The starting design is a 124-residue nanobody that sits on a largely helical face of the MyTH4 domain of human unconventional myosin-VIIb.

Target sequence: YSCEPLRQPLLKRVHANVDLWDIACQIFVAILRYMGDYPSRQAWPTLELTDQIFTLALQHPALQDEVYCQILKQLTHNSNRHSEERGWQLLWLCTGLFPPSKGLLPHAQKFIDTRRGKLLAPDCSRRIQKVLRTGPRKQPPHQVEVEAAE

Starting binder sequence: EVQLVESGGGVVQPGGSLRLSCAASGFTFENAIMYWYRQAAGIERELIASIIFVGGTRYVDSVKGRFTISRDNSENTMYLQMNSLRAEDTGLYYCAALARPRGSPSGGGYRTYWGQGTLVTVSS

This is the structural model for those sequences.
Amino acid sequence: YSCEPLRQPLLKRVHANVDLWDIACQIFVAILRYMGDYPSRQAWPTLELTDQIFTLALQHPALQDEVYCQILKQLTHNSNRHSEERGWQLLWLCTGLFPPSKGLLPHAQKFIDTRRGKLLAPDCSRRIQKVLRTGPRKQPPHQVEVEAAE
Amino acid sequence: EVQLVESGGGVVQPGGSLRLSCAASGFTFENAIMYWYRQAAGIERELIASIIFVGGTRYVDSVKGRFTISRDNSENTMYLQMNSLRAEDTGLYYCAALARPRGSPSGGGYRTYWGQGTLVTVSS
């Protein structure tokens, strides 16, 4: 857990990709803003923030595991109740859009399984299984879905 | 629509300085990732510097310590301060933005937009 912007992507394969590096770092700023962990001079609509997080990850599948890892990072050792609740909302939205890769899936499932006391954790597990069957979606969350996460 | 207009190019002696500007319109500037690329004759266009909203910057090794990218979100303008210029810095400098047009529907995709370039010549 951190309230500071990333200096580099979390995953090596994204770190090595010149076209994806800056996108990954900017996605993390949008995650911090969504979670209330980054000071902002103006309020952003929630739908604008979820567009900033998910649209480019849907356009660039190589970013999808990076987004999962960034969300899981923010849910690890997070003692801020409001921030943690919003991080689970992001994970819930994410699990409706694209699955983790084969390599990440066991880690994401274990992370969720060890935290089944969290309100959204059971839904996240169910949504991963569904999105594995249906494949990744083309559009980021709609307003109704963003509201449903809250 | 989306427009990027570079300015500030010119002829300068080795060791000299130039400041490039990129005036942007047609998108929400403060949400865009902004880039400077350069293209020397016979070479592919190369990324030289980038800046995200919160001032996170990245540079290629050949310009690190000599060039400084910055942005002014209130003026929708990005800058490149180029110091200690060398002959190998000669080329066409392009502004680029990863953005979506203002007024796009929610969920609309992002694209890279390009300026026309401004020429920098470093010669004695």
């Amino acid at each position: 857990y951190s309230c500071e912007p990333l200096r580099q992507p979390l995953l090596k394969r994204v770190h090595a990709n010149v076209d994806l590096w800056d996108i990954a770092c900017q996605i993390f700023v949008a995650i911090l803003r969504y979670m209330g962990d980054y000071p902002s001079r103006q309020a952003w609509p929630t739908l604008e923030l979820t567009d900033q997080i998910f649209t480019l990850a849907l356009q660039h599948p190589a970013l999808q595991d990076e987004v999962y890892c960034q969300i899981l990072k923010q849910l690890t050792h997070n003692s801020n109740r409001h921030s943690e609740e919003r991080g689970w909302q992001l994970l819930w939205l994410c699990t409706g859009l694209f699955p983790p890769s084969k390599g990440l899936l066991p880690h994401a499932q274990k992370f969720i399984d060890t935290r089944r006391g969290k309100l959204l954790a059971p839904d996240c597990s169910r949504r991963i299984q569904k999105v594995l069957r249906t494949g990744p979606r083309k559009q980021p969350p709609h307003q109704v879905e963003v509201e449903a996460a809250e | 629509e989306v427009q990027l207009v570079e300015s500030g190019g010119g002829v300068v002696q080795p060791g000299g300085s130039l400041r490039l500007s990129c005036a942007a319109s047609g998108f929400t500037f403060e949400n865009a990732i902004m880039y400077w690329y350069r293209q020397a004759a016979g070479i592919e266009r190369e990324l030289i510097a980038s800046i995200i909203f919160v001032g996170g910057t990245r540079y290629v090794d050949s310009v690190k310590g000599r060039f400084t990218i910055s942005r002014d979100n209130s003026e929708n303008t990005m800058y490149l301060q180029m110091n200690s210029l060398r002959a190998e810095d000669t080329g066409l400098y392009y502004c680029a933005a990863l953005a979506r047009p203002r007024g796009s529907p929610s969920g609309g995709g992002y694209r890279t937009y390009w300026g026309q370039g401004t020429l920098v010549t470093v010669s004695s």

All structures and changes in binding described here are computed, not measured. Numbering is sequential along each chain and follows no antibody scheme.

The binder's CDR1 and CDR2 loops cover the target helix bearing D22, I23 and Q26, while CDR3 reaches the target surface around D51, T55 and Q59. Each step is compared with the baseline, the best design so far, and its edits carry forward only where stated.

With V54I, the binder is predicted to rank alongside the baseline. This CDR2 valine rests against target V29 and Y38. The longer isoleucine keeps both contacts and also reaches target P5, to no evident benefit.

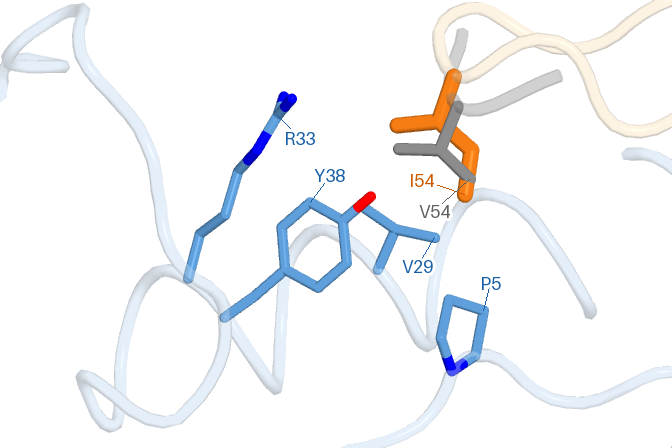
V54I beside target P5, V29, R33 and Y38, with the old side chain gray, the new one orange and target residues blue. In every panel, a dashed line is a polar contact in that particular model; the text follows the consensus of the predictions, so the two can differ.

The I33P, V54G, R58K and Y110L variant's modelled grip is far looser than before. In the baseline, I33 lies across target D22, I23 and Q26, R58 forms a salt bridge with target D22, and Y110 covers target T55 and L56. The variant cannot be placed reliably, and no single edit can be blamed.

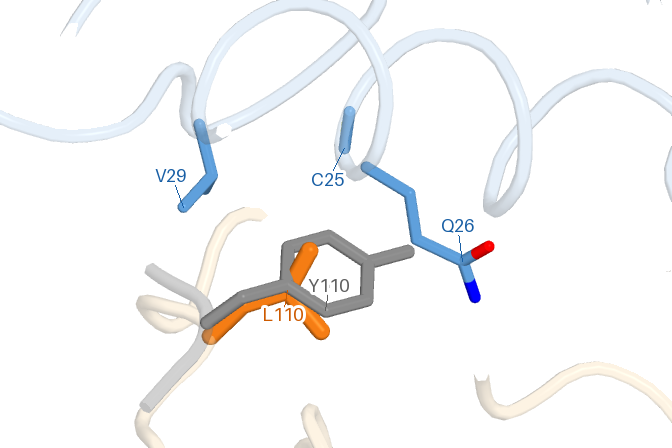
Y110L near target C25, Q26 and V29, with the old binder laid onto the new pose.

For N31R, A32S, I52M and Y110S, predicted affinity is greatly diminished. Binder N31 normally hydrogen bonds to target Q26, E48 and Q52, and binder I52 fits against target D22, C25 and Q26. All three loops change at once and the resulting pose is uncertain, leaving the cause unresolved.

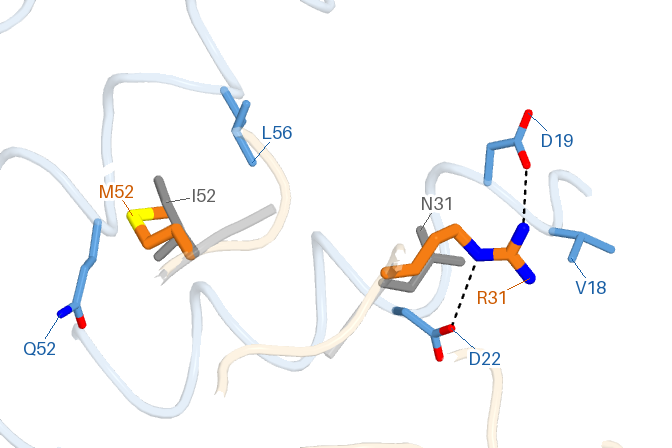
N31R and I52M near target V18, D19, D22, Q52 and L56, with the old binder laid onto the new pose.

For the binder carrying E30S, computed association is on par with the baseline. The CDR1 glutamate leans on target W44, whereas serine only grazes it, suggesting that this contact contributes little.

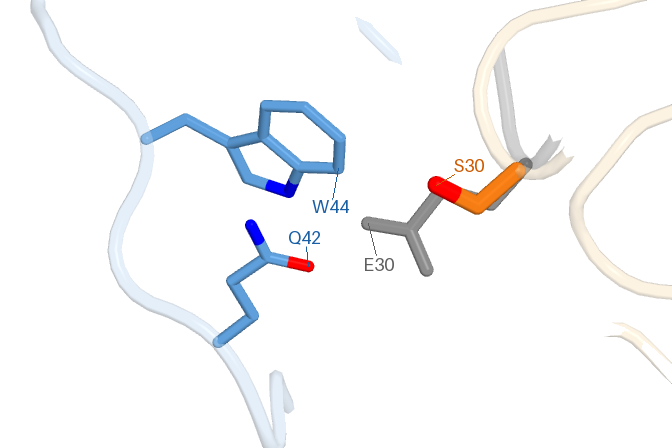
E30S beside target Q42 and W44.

The A32Q variant's predicted affinity probably sinks below the baseline. Either residue only brushes target Q26, but other contacts shift. CDR1 gains contacts with target R33, R41 and W44, while binder F53 loses target Q26 and R33, and V54 loses target V29. The larger side chain may nudge CDR2 out of position.

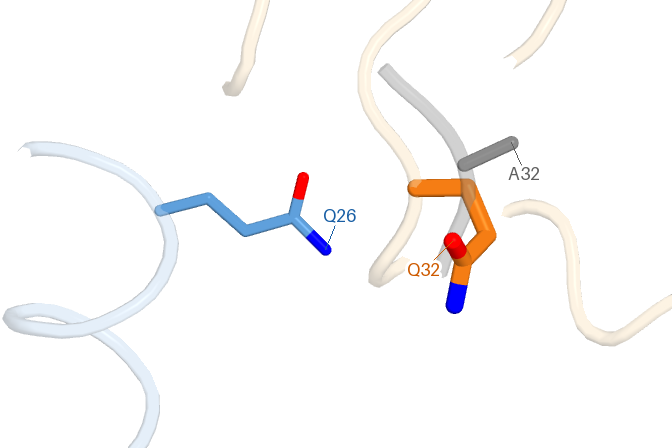
A32Q beside target Q26.

The predicted effect of I33P with R58K is a large reduction in binding. Proline keeps target Q26 but gives up D22 and I23. Lysine still meets target W21 but lacks arginine's salt bridge to D22 and its hydrogen bond to the V18 backbone. Arginine's branched tip can engage several partners, and proline restricts the backbone, so either edit could be costly.

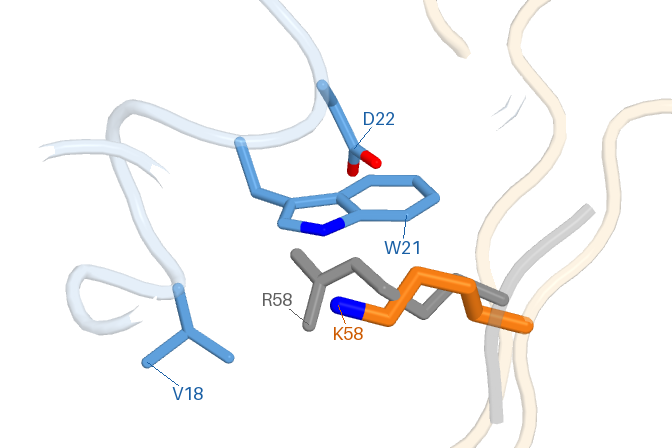
R58K beside target V18, W21 and D22.

With G56Y, the binder is predicted to rank above the baseline. This CDR2 glycine makes no lasting contact, whereas tyrosine lies along the target loop at P5, L6 and R7 and hydrogen bonds to the P5 backbone. The ring and hydroxyl appear to recruit unused surface. G56Y is carried forward.

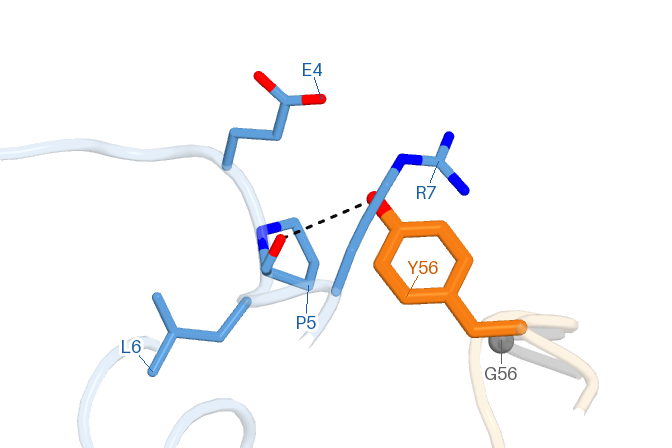
G56Y beside target E4, P5, L6 and R7.

The I33H and V54I variant's expected grip is far looser than before, and no dependable pose emerges. V54I alone is neutral in the earlier step, which points to I33H. A polar ring may fit poorly where isoleucine presses against the target helix at D22, I23 and Q26.

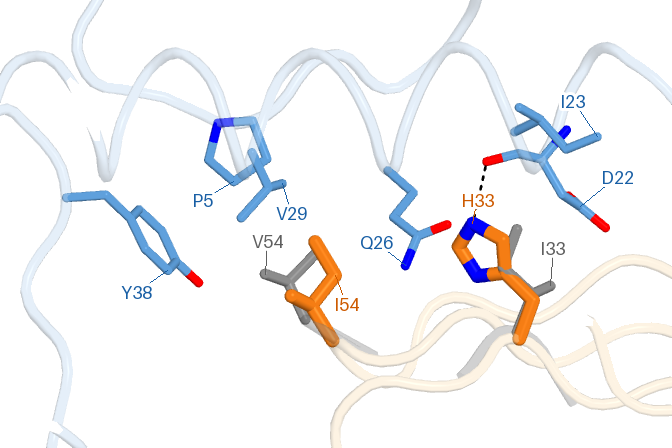
I33H and V54I among target P5, D22, I23, Q26, V29 and Y38.

For F53Y, Y56G, G108F and R111K, predicted affinity is retained from the baseline. Binder residue 53 trades target Q26 and R33 for P5 and V29, while binder residues 54 and 56 lose their contacts. F108 only skims target T55, and residue 111 stays clear. New contacts from binder N31 and Y110 to target Q52 may offset the losses.

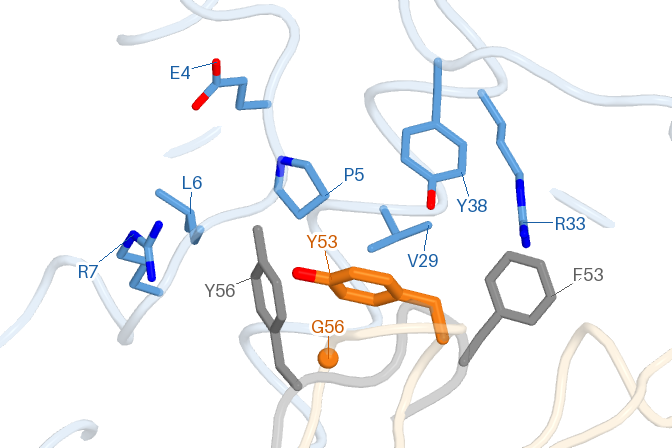
F53Y and Y56G near target P5, L6, R7, V29, R33 and Y38.

For the binder carrying R100K and G109P, computed association is slightly favored over the baseline. In CDR3, lysine keeps arginine's salt bridge to target D51 but drops the one to E48. Proline, like glycine, scarcely meets target T55 and Q59. These contacts do not explain the gain, though proline might steady the loop. Both edits are carried forward.

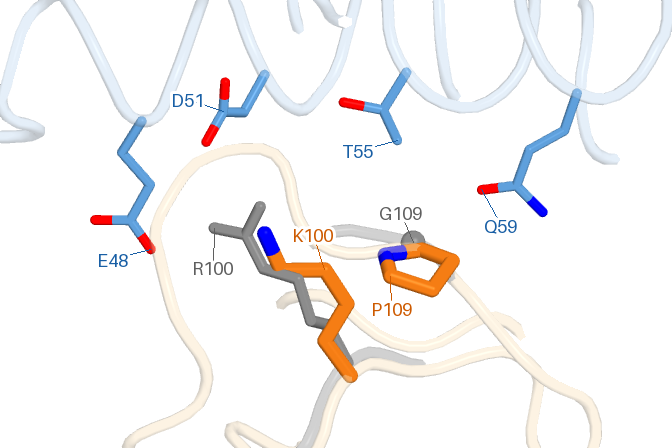
R100K and G109P beside target E48, D51, T55 and Q59.

The E30S and S106P variant's predicted affinity stays level with the baseline. Binder residue 30 loses only marginal contacts. In CDR3, serine's hydrogen bond to target D51 gives way to a nonpolar contact between proline and target L47, possibly an even exchange.

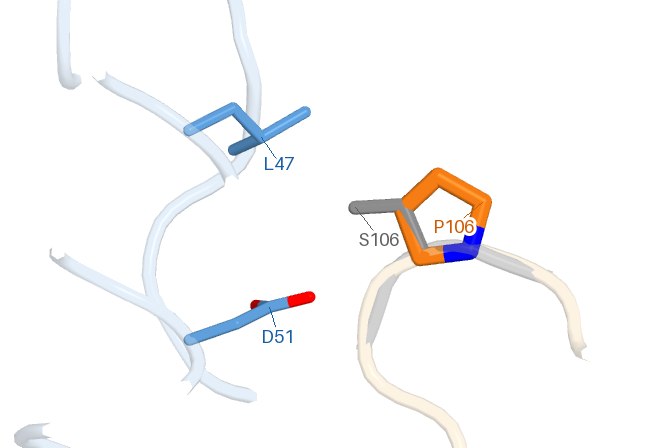
S106P beside target L47 and D51.

The modelled effect of V54I on the present baseline is neutral. Both side chains touch target P5, V29 and Y38, so this hydrophobic patch seems to accept either. Binder R58 loses its salt bridge to target D22 without an apparent net cost.

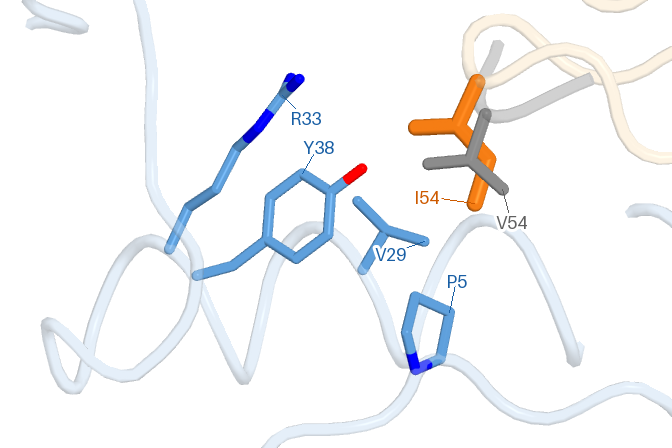
V54I beside target P5, V29, R33 and Y38.

With A32N, I52H, F53D and Y56W, the binder is predicted to rank below the baseline. Residue 32 stays marginal, while histidine leaves target D22 and C25. Aspartate pairs with target R33 but loses the backbone hydrogen bond to Q26, and tryptophan moves from the target's P5 loop to W21 and C25. New salt bridges to target R33, from binder D53 and E30, apparently cannot make up for this rearrangement.

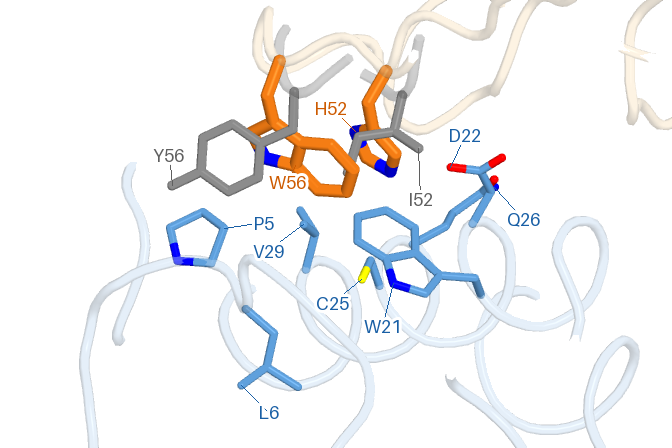
Y56W and I52H among target P5, L6, W21, D22, C25, Q26 and V29.

The E30S, F53S, V54I and S106P variant's predicted grip is tighter than before. S53 gives up phenylalanine's contact with target R33, keeps the backbone hydrogen bond to target Q26 and adds one through its hydroxyl. S30, I54 and P106 behave as in their earlier, neutral steps. A small polar residue at 53 is therefore a plausible source of the gain, but F53S is not tested alone and may need its companions. All four edits are carried forward.

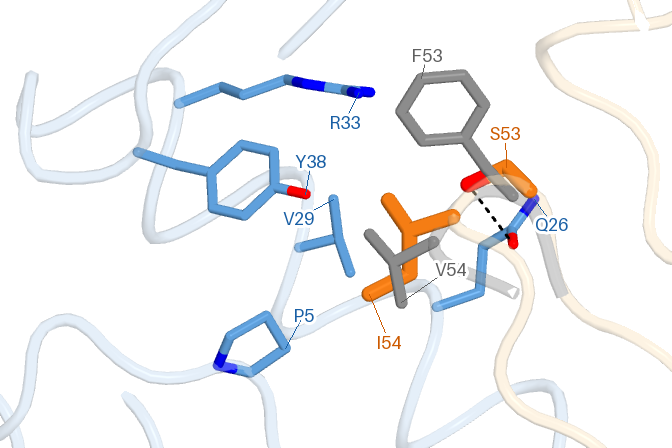
V54I and F53S beside target P5, Q26, V29, R33 and Y38.

For S30E and Y56G, computed affinity is retained from the baseline. Glycine forfeits the contacts with target P5, L6 and R7, glutamate just reaches target W44, and binder I52 regains target Q26. The tyrosine seems less important in this setting, or its loss is compensated.

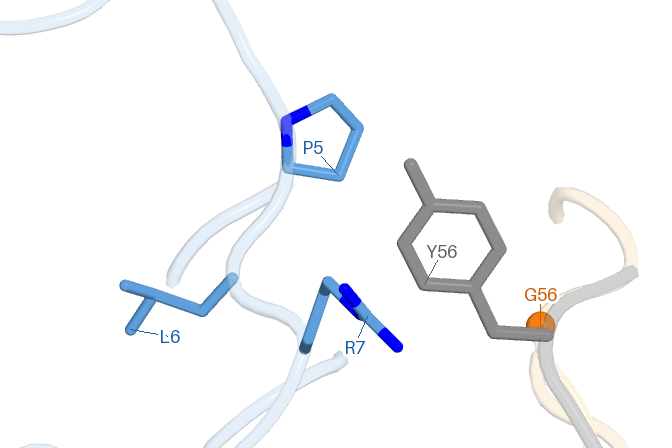
Y56G beside target P5, L6 and R7.

For the binder carrying Y56M and G107H, expected association is on par with the baseline. Of tyrosine's partners, methionine keeps only target R7. Histidine exchanges glycine's backbone hydrogen bond to target D51 for contact with target P140 and a hydrogen bond to H142. Gains and losses may cancel.

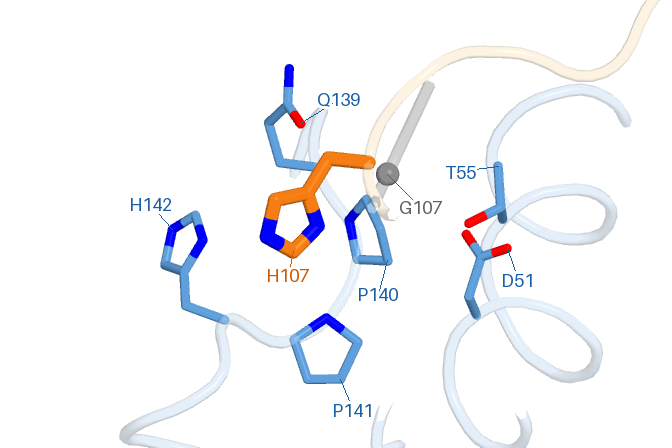
G107H near target D51, T55, P140 and H142.

The L98I and G107S variant's predicted affinity sinks far below the baseline. Beforehand, binder L98 touches target I23 and the G107 backbone bonds to target D51. Afterwards, the binder has no trustworthy placement. Since histidine is tolerated at 107 in the previous step, isoleucine's branching close to the backbone at 98 is suspect, though the edits are not separated.

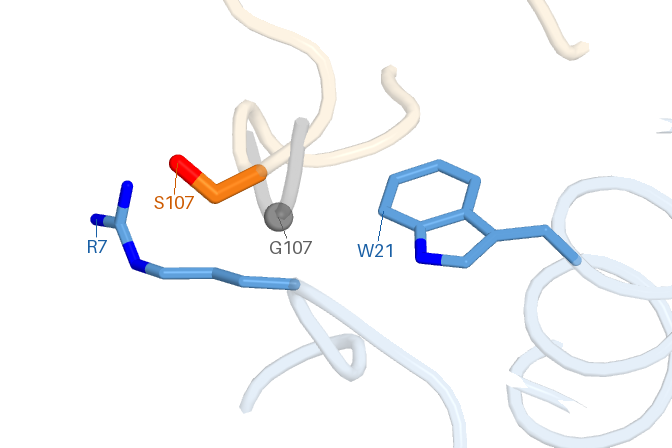
G107S near target R7 and W21, with the old binder laid onto the new pose.

The computed effect of R58Y with Y110H is a large reduction in binding. Y58 merely rests on target V18, losing arginine's hydrogen bond there, its W21 contact and its D22 salt bridge. H110 preserves the contacts with target T55, L56 and Q59 but drops a hydrogen bond to D51. The heavier losses implicate position 58, although both edits may contribute.

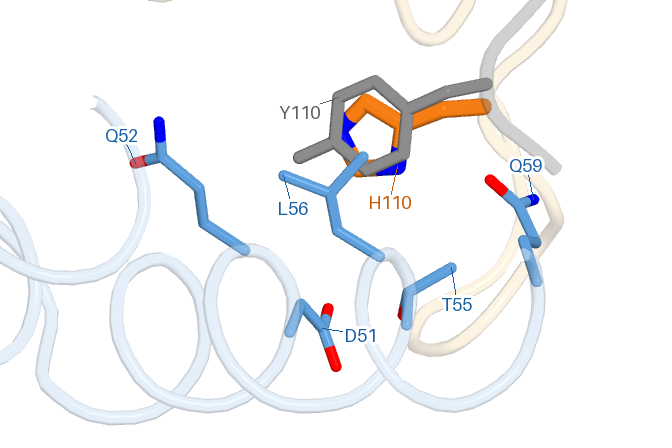
Y110H beside target D51, Q52, T55, L56 and Q59.

The best design overall carries E30S, F53S, V54I, G56Y, R100K, S106P and G109P. It is predicted to bind far better than the starting design, and its interface is modelled with confidence.

Final binder sequence: EVQLVESGGGVVQPGGSLRLSCAASGFTFSNAIMYWYRQAAGIERELIASIISIGYTRYVDSVKGRFTISRDNSENTMYLQMNSLRAEDTGLYYCAALAKPRGSPPGGPYRTYWGQGTLVTVSS

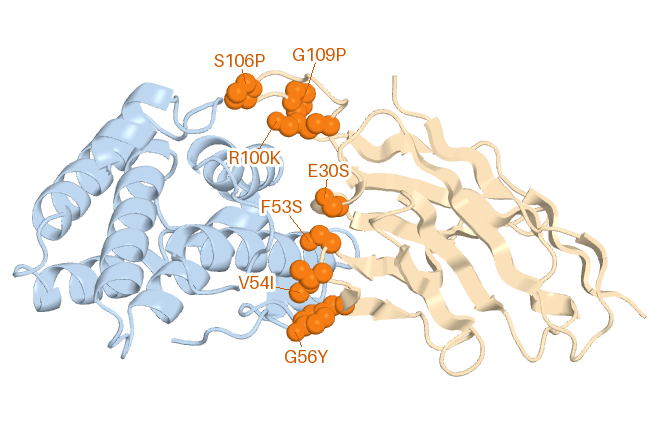
The whole final complex, with the target pale blue, the binder pale orange and side chains that differ from the start as orange spheres.

The predictions favor a binder anchored on the target helix from W21 to V29. Aliphatic side chains at binder positions 33, 52 and 98 cover that helix, S50 and R58 complement acidic target D22, and N31 and a small polar residue at 53 hydrogen bond to target Q26. Valine or isoleucine suits position 54, and tyrosine at 56 can extend the interface to the target's P5 loop, although its value depends on context. In CDR3, the favored design places a positive residue at 100 against target D51, prolines at 106 and 109, and tyrosine at 110 over target T55 and L56.

The predictions disfavor variants with proline or histidine at binder position 33 or with replacements of I52, R58, L98 or Y110, though all this evidence comes from combined edits. Extra bulk at 32 is probably unhelpful, while 30 accepts glutamate or serine. Added contacts alone do not ensure better predicted binding, particularly when the binder's hold on target D22 and Q26 is disturbed.